# Fitting an antibody Fv to a Metabacillus DUF2187 protein

An aspartate sits on a helix of the target, a DUF2187 domain-containing protein from Metabacillus, placing a negative charge beside a nonpolar valine and phenylalanine. Nearby loops and a strand extend the site. Nothing here has been tested in a laboratory: all structures and effects on binding are computed.

Target sequence: MHKEQPHSVTTVDYKRIDDNKCFVEVKGYDAILGSEFKGVIKFLNGEPFGDIIHPLNSSLSPDCRVFVTTYLITKYNEGEYN

Starting Fv: VH: EVQLQESGPSLVKPSQTLSLTCSVTGDSITRNLWSWIRKFPGNKLEYMGYIFLNGSTYYHPSLKSRISITRDTSKNQYYLQLNSVTTEDTATYYCARWGMDYWGQGTSVTVSS VL: DIVLTQSPATLSVTPGDSVSLSCRASQSVKRGIHWYQQKSHESPRLLIKYASELESGIPSRFSGSGSGTDFTLSINSVETEDFGMYFCQQAFSLPYTFGGGTKLEIK

The predicted pose of the binder on its target:
Amino acid sequence: MHKEQPHSVTTVDYKRIDDNKCFVEVKGYDAILGSEFKGVIKFLNGEPFGDIIHPLNSSLSPDCRVFVTTYLITKYNEGEYN
Amino acid sequence: EVQLQESGPSLVKPSQTLSLTCSVTGDSITRNLWSWIRKFPGNKLEYMGYIFLNGSTYYHPSLKSRISITRDTSKNQYYLQLNSVTTEDTATYYCARWGMDYWGQGTSVTVSS
Amino acid sequence: DIVLTQSPATLSVTPGDSVSLSCRASQSVKRGIHWYQQKSHESPRLLIKYASELESGIPSRFSGSGSGTDFTLSINSVETEDFGMYFCQQAFSLPYTFGGGTKLEIK
């Protein structure tokens, strides 16, 4: 039985390179589009970059892009990627 | 619990700048996306724009030449400025958190000579 | 801009009736429809997100369905507290847009 689901995102893996740089792999679901996604994010000095959160070129719905970006920054600031 | 409260003038003259404040409690404006929406007479709602947790903004294309959304993170407030208002800007103005799950009470603004 | 057309403009019903409110989009918005209730002198209240997901704290007599261009908000056994305005909103693309609303009023 298929169940309706909201936006979701989880951290698959991360790798801290140095104090200023780390990579984070995520997967999730875009509830607007009704599709799963994966992506890799690079944090530089606390700021995230990646295709899935790109303000112009992301394949995610605007709503889901905000959701994912908020999740990433929250996890980073809470020390989850140390 | 998250609460939003709009404040500002209820009457603005044509050609002036409308300035509104949204005060947020129960959440940090640096952790989310914060919107302005307005409701015209006749129940027409318009999404005006947002300010995102990193300070970046989006504006409705029809307002882009005269709208500004800013914030003061130390006060946990964000602001709407709408320049060169006309009577067509008469509306109830709402602030809201992303997802539209929390809205302010709304503030009625009349643009009139 | 994506236009959302709500119908009917007004529904007059007796408490206990079941009703359906329509929202039609000018192009596919996939599952990107949210529904709001707004009573007189109140702010909008989120009822349904992503076409069919009931928001926490909303009574189960509310439900949503549809995808693509045709969406329905259903209220099973209307209660007196349900009278007011209902709006749909698309969150598929910016700028987000709202429907013109349906007024649910007592007969």
């Amino acid at each position: 039985m298929h169940k309706e689901q909201p936006h979701s995102v989880t951290t698959v893996d991360y790798k801290r390179i140095d104090d200023n740089k780390c990579f984070v792999e995520v997967k999730g679901y875009d509830a607007i589009l009704g599709s799963e996604f994966k992506g890799v994010i690079k944090f530089l000095n606390g700021e995230p970059f990646g295709d899935i959160i790109h303000p112009l070129n992301s394949s995610l719905s605007p709503d889901c892009r905000v959701f994912v970006t908020t999740y990433l920054i929250t996890k980073y600031n809470e020390g989850e990627y140390n | 619990e998250v609460q939003l409260q709009e404040s500002g003038p209820s009457l603005v003259k044509p050609s002036q700048t409308l300035s509104l404040t949204c005060s947020v409690t129960g959440d940090s404006i640096t952790r989310n996306l914060w919107s302005w929406i307005r409701k015209f007479p006749g129940n027409k709602l318009e999404y005006m724009g947002y300010i995102f947790l990193n300070g970046s903004t989006y504006y409705h294309p029809s307002l882009k030449s005269r709208i500004s959304i800013t914030r003061d993170t130390s006060k946990n407030q964000y602001y709407l400025q709408l320049n060169s208002v006309t009577t067509e800007d008469t509306a109830t103005y709402y602030c809201a958190r992303w997802g539209m799950d929390y809205w302010g009470q709304g503030t009625s603004v009349t643009v009139s000579s | 801009d994506i236009v959302l057309t709500q119908s009917p403009a007004t529904l007059s019903v007796t408490p206990g009736d079941s009703v359906s409110l329509s929202c039609r989009a000018s192009q596919s918005v996939k599952r990107g429809i949210h529904w709001y209730q707004q009573k007189s002198h109140e702010s909008p209240r989120l009822l349904i997100k992503y076409a069919s997901e009931l928001e926490s704290g909303i009574p189960s007599r509310f439900s949503g369905s549809g995808s693509g261009t045709d969406f329905t908000l259903s209220i099973n056994s209307v209660e007196t507290e349900d009278f007011g305005m209902y709006f749909c909103q698309q969150a598929f693309s910016l700028p987000y847009t709202f429907g013109g609303g349906t007024k649910l009023e007592i007969k």

Numbering is sequential along each chain. Binder residues are marked VH or VL, and unmarked residues belong to the target. Initially, VH lies along the helix from Asp63 to Ile73, while VL covers Pro6, Ile32 and their neighbours. Each trial is compared with the baseline, the best design so far.

## Trial 1

What does VH Leu53Tyr do, given that the leucine rests against Thr70 and Ile73?

It is predicted to boost binding and enters the baseline. The tyrosine contacts Thr69 and Ile73, and hydrogen bonds appear from VH Asn54 to Glu47 and from VL Tyr50 to His7. The larger ring may help seat the whole Fv.

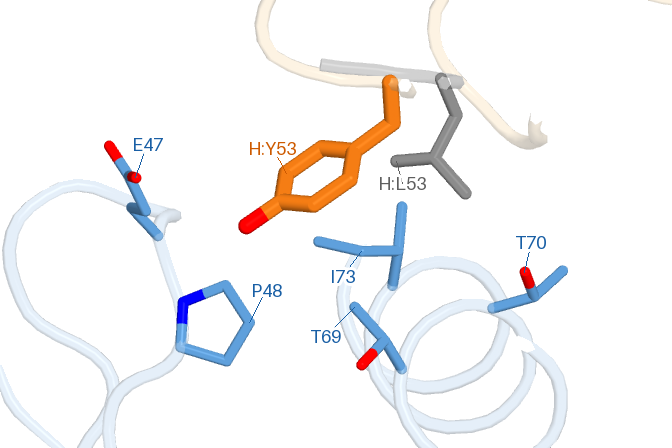
VH Leu53Tyr, with the old side chain gray, the new one orange, and target residues including Thr69 and Ile73 blue. In every panel, a dashed line is a polar contact in that particular model; the text counts only contacts that most of the models share.

## Trial 2

VH Phe52 touches Val66 and Thr69, while VL Arg31 hydrogen-bonds to Tyr29 and the backbones of Lys3, Ala31 and Ile32. How does VH Phe52Arg with VL Arg31Thr fare?

Predicted binding is far weaker, so the baseline stays. No reliable binding orientation emerges. Placing a charge against valine and losing the VL arginine's reach are both plausible causes.

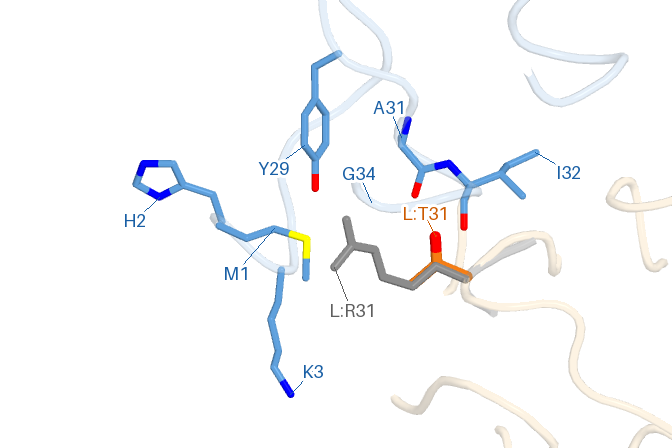
VL Arg31Thr overlaid on the baseline pose, with Lys3, Tyr29 and Ile32.

## Trial 3

VH Trp98 hydrogen-bonds to Asp63 and lies against it, Val66 and Phe67; VH Trp34 has no lasting target contact. What follows from VH Trp34Tyr and VH Trp98Tyr?

The modelled interaction gets stronger, and both changes are kept. VH Tyr98 preserves those contacts and adds a hydrogen bond to Asp63's backbone, while VH Tyr34 stays off the target. The extra bond may help, but neither change is tested alone.

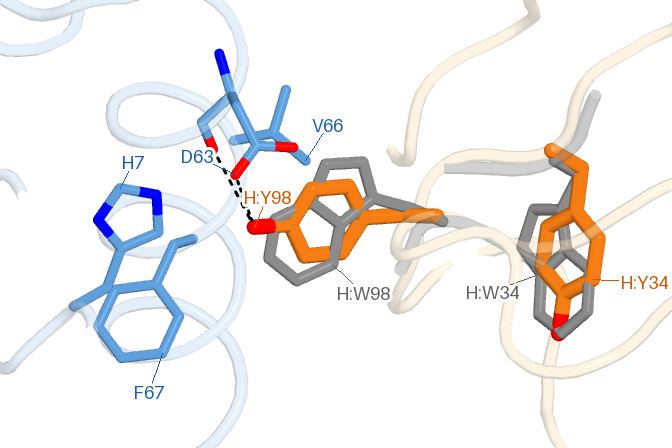
VH Trp98Tyr and VH Trp34Tyr, shown with Asp63, Val66 and Phe67.

## Trial 4

What happens when VH Tyr50Phe alters a residue hydrogen-bonded to Arg65, and VL Phe92Trp enlarges a ring touching Ile32 and Leu33?

The pair is predicted to diminish binding greatly and is dropped. The Fv cannot be placed with confidence. The indole may crowd the loop, or the missing hydroxyl may matter here.

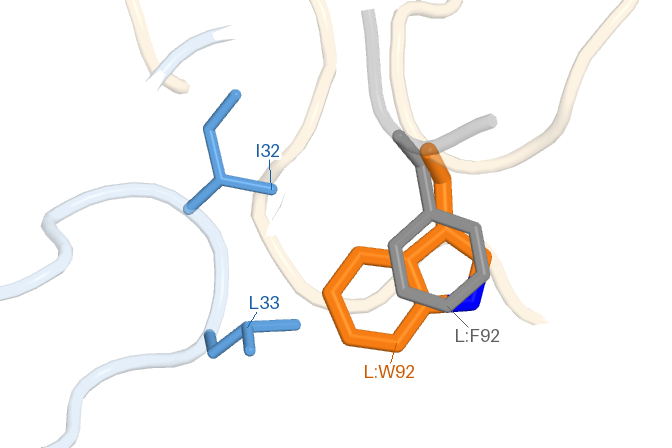
VL Phe92Trp overlaid on the baseline pose beside Ile32 and Leu33.

## Trial 5

VH Phe52 now covers Val66, Thr69 and Thr70. VL Tyr50 touches Pro6, Ala31, Ile32 and its hydrogen-bond partner His7. What do VH Phe52Asn and VL Tyr50Leu do?

Predicted binding is much weaker, and neither is kept. VH Asn52 makes no stable contact, VL Leu50 loses Pro6 and the His7 bond, and VH Tyr50 loses its bond to Arg65. Gains elsewhere, including a salt bridge from VL Arg31 to Glu4, apparently cannot replace two aromatic faces.

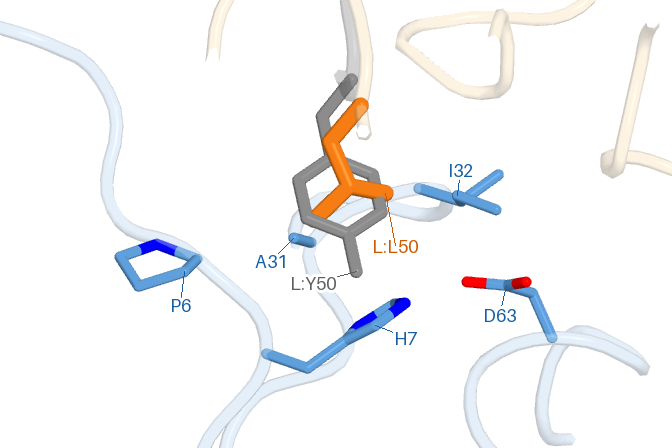
VL Tyr50Leu among Pro6, His7, Ala31 and Ile32.

## Trial 6

VH Tyr53 contacts Glu47, Pro48, Thr69 and Ile73; VH Arg31 grazes Thr70, Ile73 and Asn77; VL Ser93 skims Pro62. How do VH Arg31His, VH Tyr53Ile and VL Ser93Asn perform together?

The modelled interaction gets far weaker, leaving the baseline in place. With no dependable complex to inspect, the tyrosine is the likeliest suspect, since isoleucine may be too short to span strand and helix.

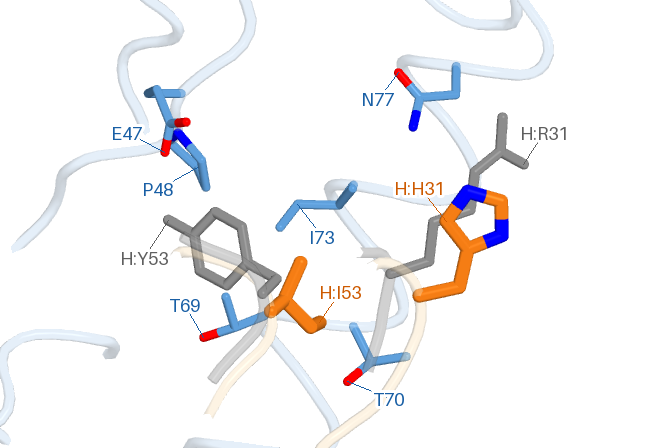
VH Tyr53Ile and VH Arg31His with Glu47, Pro48, Ile73 and Asn77.

## Trial 7

Along the helix, VH Phe52 meets Val66, Thr69 and Thr70, and VH Tyr98 hydrogen-bonds to Asp63 beside Val66 and Phe67. What comes of VH Phe52Leu with VH Tyr98Phe?

These changes are predicted to diminish binding sharply and are discarded. The resulting geometry is uncertain. Phenylalanine's side chain offers Asp63 no hydrogen-bond donor, and leucine may cover the helix less well.

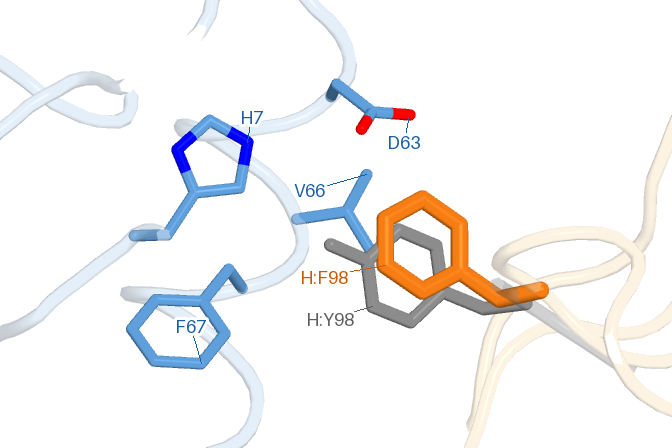
VH Tyr98Phe beside Asp63, Val66 and Phe67.

## Trial 8

VH Tyr53 spans Glu47, Pro48, Thr69 and Ile73, while VL Arg31 touches Glu4 and pairs backbones with Ile32. What is the effect of VH Tyr53Leu and VL Arg31Lys?

Predicted binding is far weaker, so both are set aside. VL Lys31 retains the backbone bond and forms a salt bridge with Glu4. VH Leu53 reaches only Thr70 and Ile73, and VH Asn54 loses its Glu47 bond. This mirrors trial 1, suggesting that losing the tyrosine contributes.

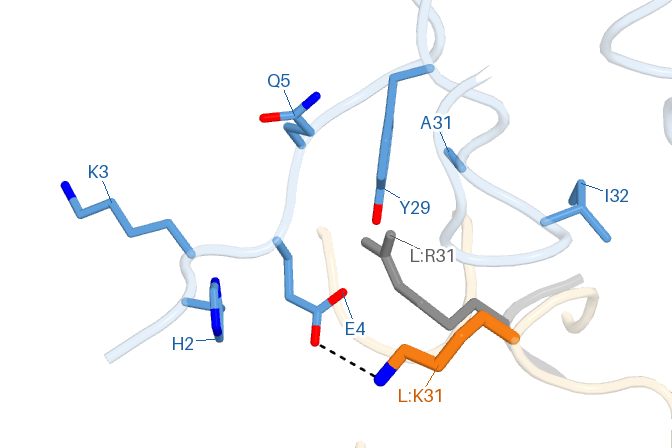
VL Arg31Lys with Glu4, Tyr29 and Ile32.

## Trial 9

VL Gly32 just brushes Ile32, and VL Tyr96 touches Pro62 while hydrogen-bonding to Asp63's backbone. Where do VL Gly32Val and VL Tyr96Phe lead?

The modelled interaction gets much weaker, and the baseline stands. No clear docking arrangement is found. Valine may need more room than is available, and phenylalanine lacks the bonding hydroxyl.

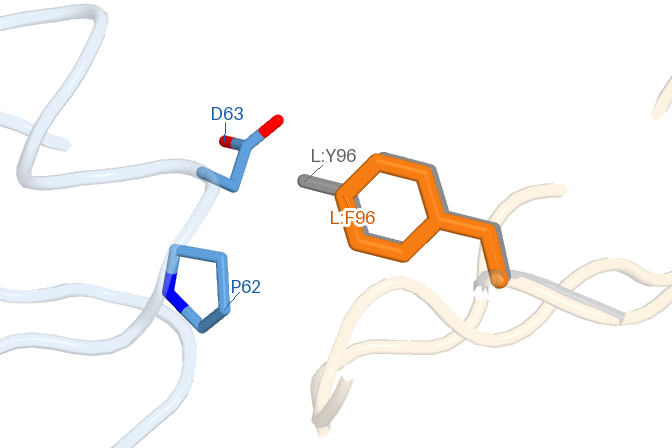
VL Tyr96Phe overlaid on the baseline pose near Pro62 and Asp63.

## Trial 10

VH Arg31 lightly touches Thr70, Ile73 and Asn77, and VH Leu33 sits against Val66. What do VH Arg31Tyr and VH Leu33Phe bring?

Together they are predicted to diminish binding greatly, and neither is retained. The new rings contact Asn77 and Val66 respectively, but VH Tyr98 loses packing and a hydrogen bond with Asp63, and VH Tyr53 leaves Glu47. Added bulk may push the helix out of position.

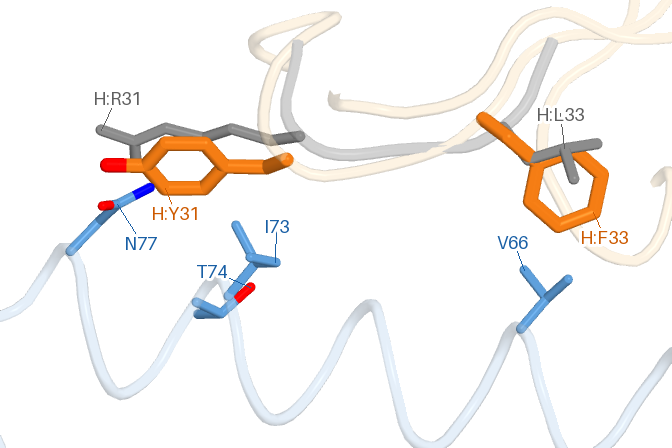
VH Arg31Tyr and VH Leu33Phe with Val66, Ile73 and Asn77.

## Trial 11

How do VL Gly32Ile and VL Phe92His fare, where the glycine grazes Ile32 and the phenylalanine covers Ile32 and Leu33?

Predicted binding is much weaker, and the baseline is unchanged. The Fv finds no convincing placement. Crowding by isoleucine, or a more polar ring against this nonpolar loop, could be responsible.

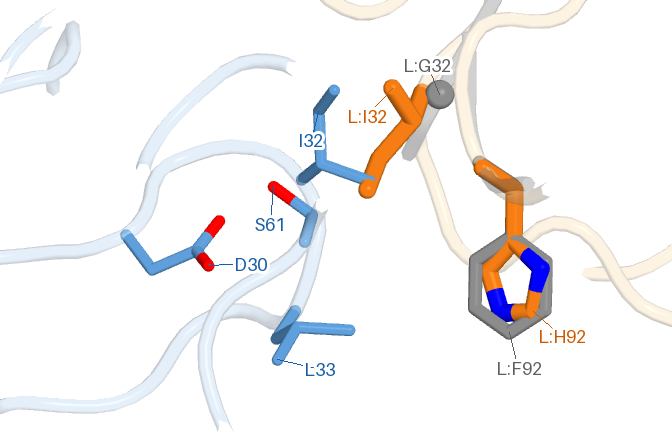
VL Phe92His and VL Gly32Ile overlaid on the baseline pose, with Ile32 and Leu33.

## Trial 12

VH Tyr98 engages Asp63, Val66 and Phe67, and VL Glu53 lies against Pro6. What results from VH Tyr98Trp with VL Glu53Val?

The modelled interaction gets stronger, making this the baseline. VH Trp98 keeps the packing and the bond to Asp63's side chain, though not its backbone, and VL Val53 touches Gln5. The contacts do not readily explain the gain, although removing a negative charge near Glu4 might.

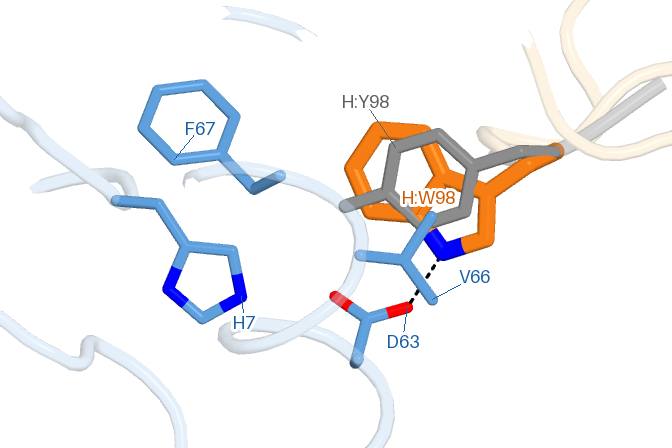
VH Tyr98Trp beside Asp63, Val66 and Phe67.

## Trial 13

VL Arg31 now forms a salt bridge with Glu4 and hydrogen-bonds to Tyr29 and Ile32's backbone; VL Phe92 covers Ile32 and Leu33. What about VL Arg31Ile with VL Phe92Ser?

The combination is predicted to diminish binding severely and is dropped. No trustworthy pose results. Isoleucine cannot reproduce arginine's polar side-chain contacts, and serine probably leaves the nonpolar loop uncovered.

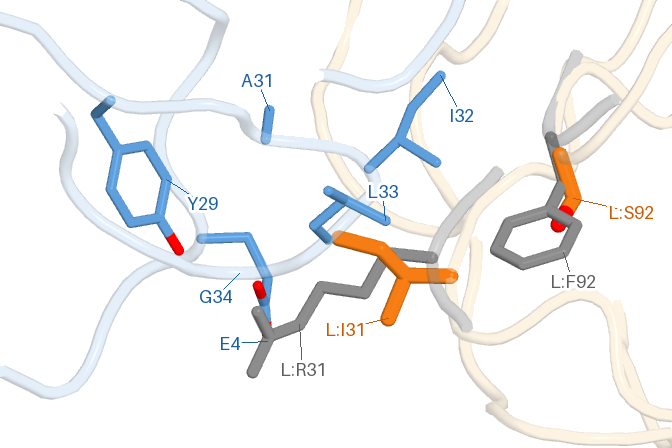
VL Arg31Ile and VL Phe92Ser overlaid on the baseline pose, with Glu4, Ile32 and Leu33.

## Trial 14

What does VL Gly32Gln do alone, at a position that scarcely touches Ile32?

Predicted binding is far weaker, so glycine stays. The Fv again has no reliable placement, as in the variants carrying valine or isoleucine here. This isolated change suggests that the position needs glycine's small size or backbone flexibility.

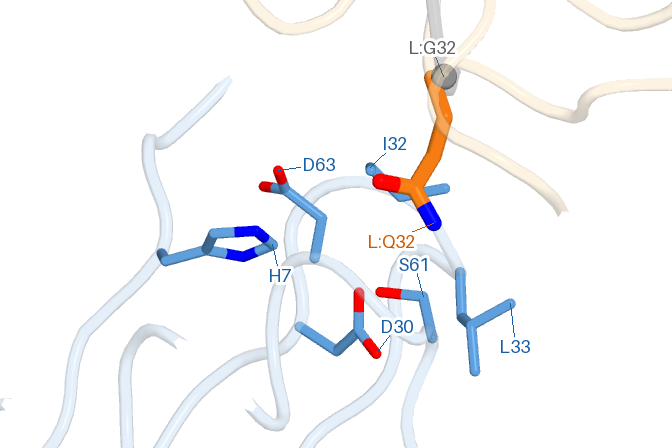
VL Gly32Gln overlaid on the baseline pose, with His7, Ile32 and Asp63.

## Trial 15

VH Phe52 rests on Val66 and Thr69, and VL Ser52 brushes Glu4. What follows from VH Phe52Met and VL Ser52Glu?

The modelled interaction gets far weaker, and both are rejected. VH Met52 holds no persistent contact, while VL Glu52 presses against the similarly charged Glu4. Lost packing and repulsion may each contribute.

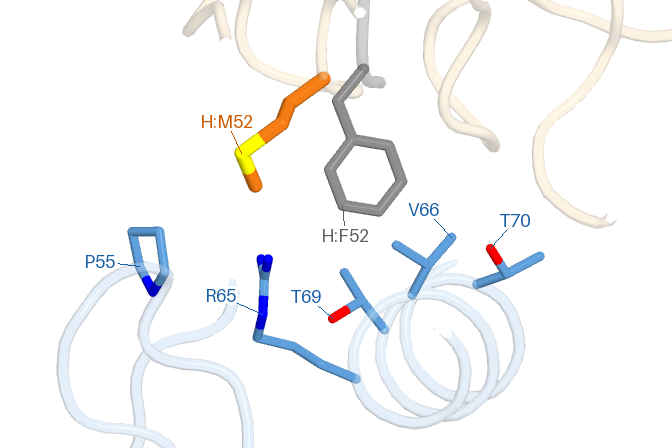
VH Phe52Met with Val66, Thr69 and Thr70.

## Trial 16

VH Tyr50 now only grazes Arg65, VH Trp98 engages Asp63, Val66 and Phe67, and VL Val53 touches Gln5. How do VH Tyr50Gln, VH Trp98Tyr and VL Val53Tyr perform?

They are predicted to boost binding, and all enter the baseline. VH Gln50 has no lasting target contact, VH Tyr98 regains the bond to Asp63's backbone, and VL Tyr53 lies against Pro6. Aromatic rings often pair well with proline, which may help, but the three effects cannot be separated.

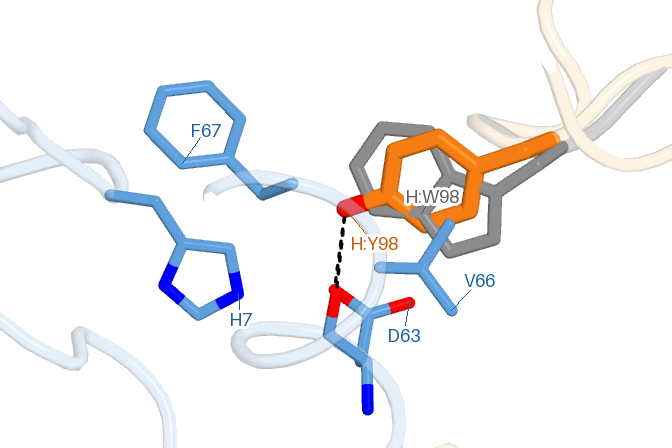
VH Trp98Tyr beside Asp63, Val66 and Phe67.

## Trial 17

What happens when VL Tyr53Phe removes the hydroxyl from the ring touching Pro6?

Predicted binding is about the same, and the baseline keeps tyrosine. Phenylalanine also contacts Pro6, suggesting that the hydroxyl adds little.

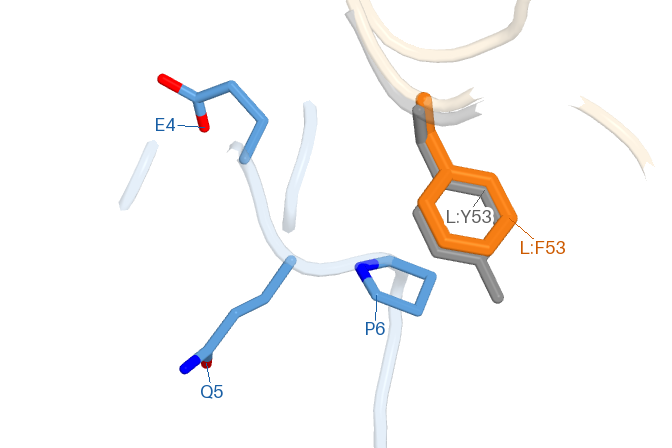
VL Tyr53Phe with Glu4, Gln5 and Pro6.

## What the target wants

The best design comes from trial 16 and carries VH Trp34Tyr, VH Tyr50Gln, VH Leu53Tyr, VH Trp98Tyr and VL Glu53Tyr. Its interface is confidently modelled, and its predicted binding is far stronger than the starting Fv's.

Final Fv: VH: EVQLQESGPSLVKPSQTLSLTCSVTGDSITRNLYSWIRKFPGNKLEYMGQIFYNGSTYYHPSLKSRISITRDTSKNQYYLQLNSVTTEDTATYYCARYGMDYWGQGTSVTVSS VL: DIVLTQSPATLSVTPGDSVSLSCRASQSVKRGIHWYQQKSHESPRLLIKYASYLESGIPSRFSGSGSGTDFTLSINSVETEDFGMYFCQQAFSLPYTFGGGTKLEIK

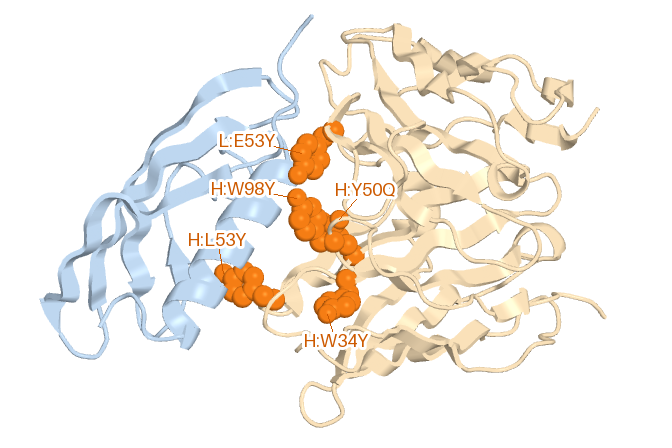
The final complex, with the target pale blue, the binder pale orange, and side chains that differ from the start as orange spheres.

Along the helix, the predictions favor an aromatic hydrogen-bond donor, tyrosine or tryptophan, at VH 98 facing Asp63. They also favor phenylalanine at VH 52 over Val66, and tyrosine at VH 53 spanning Pro48 and Ile73. VL Tyr96 supplies another bond to Asp63.

On the loops, they favor VL Arg31 and VL Gly32 beside Ile32, with the rings of VL Tyr50 and VL Phe92 covering nonpolar surface. Either tyrosine or phenylalanine suits VL 53 against Pro6.

The clearest thing to avoid is a bulky side chain at VL 32. With less certainty, because these changes come in combinations, the predictions also disfavor nonaromatic residues at VH 52, replacements for VL Arg31 or VL Phe92, extra bulk at VH 33, a negative charge beside Glu4, and removing the donors around Asp63.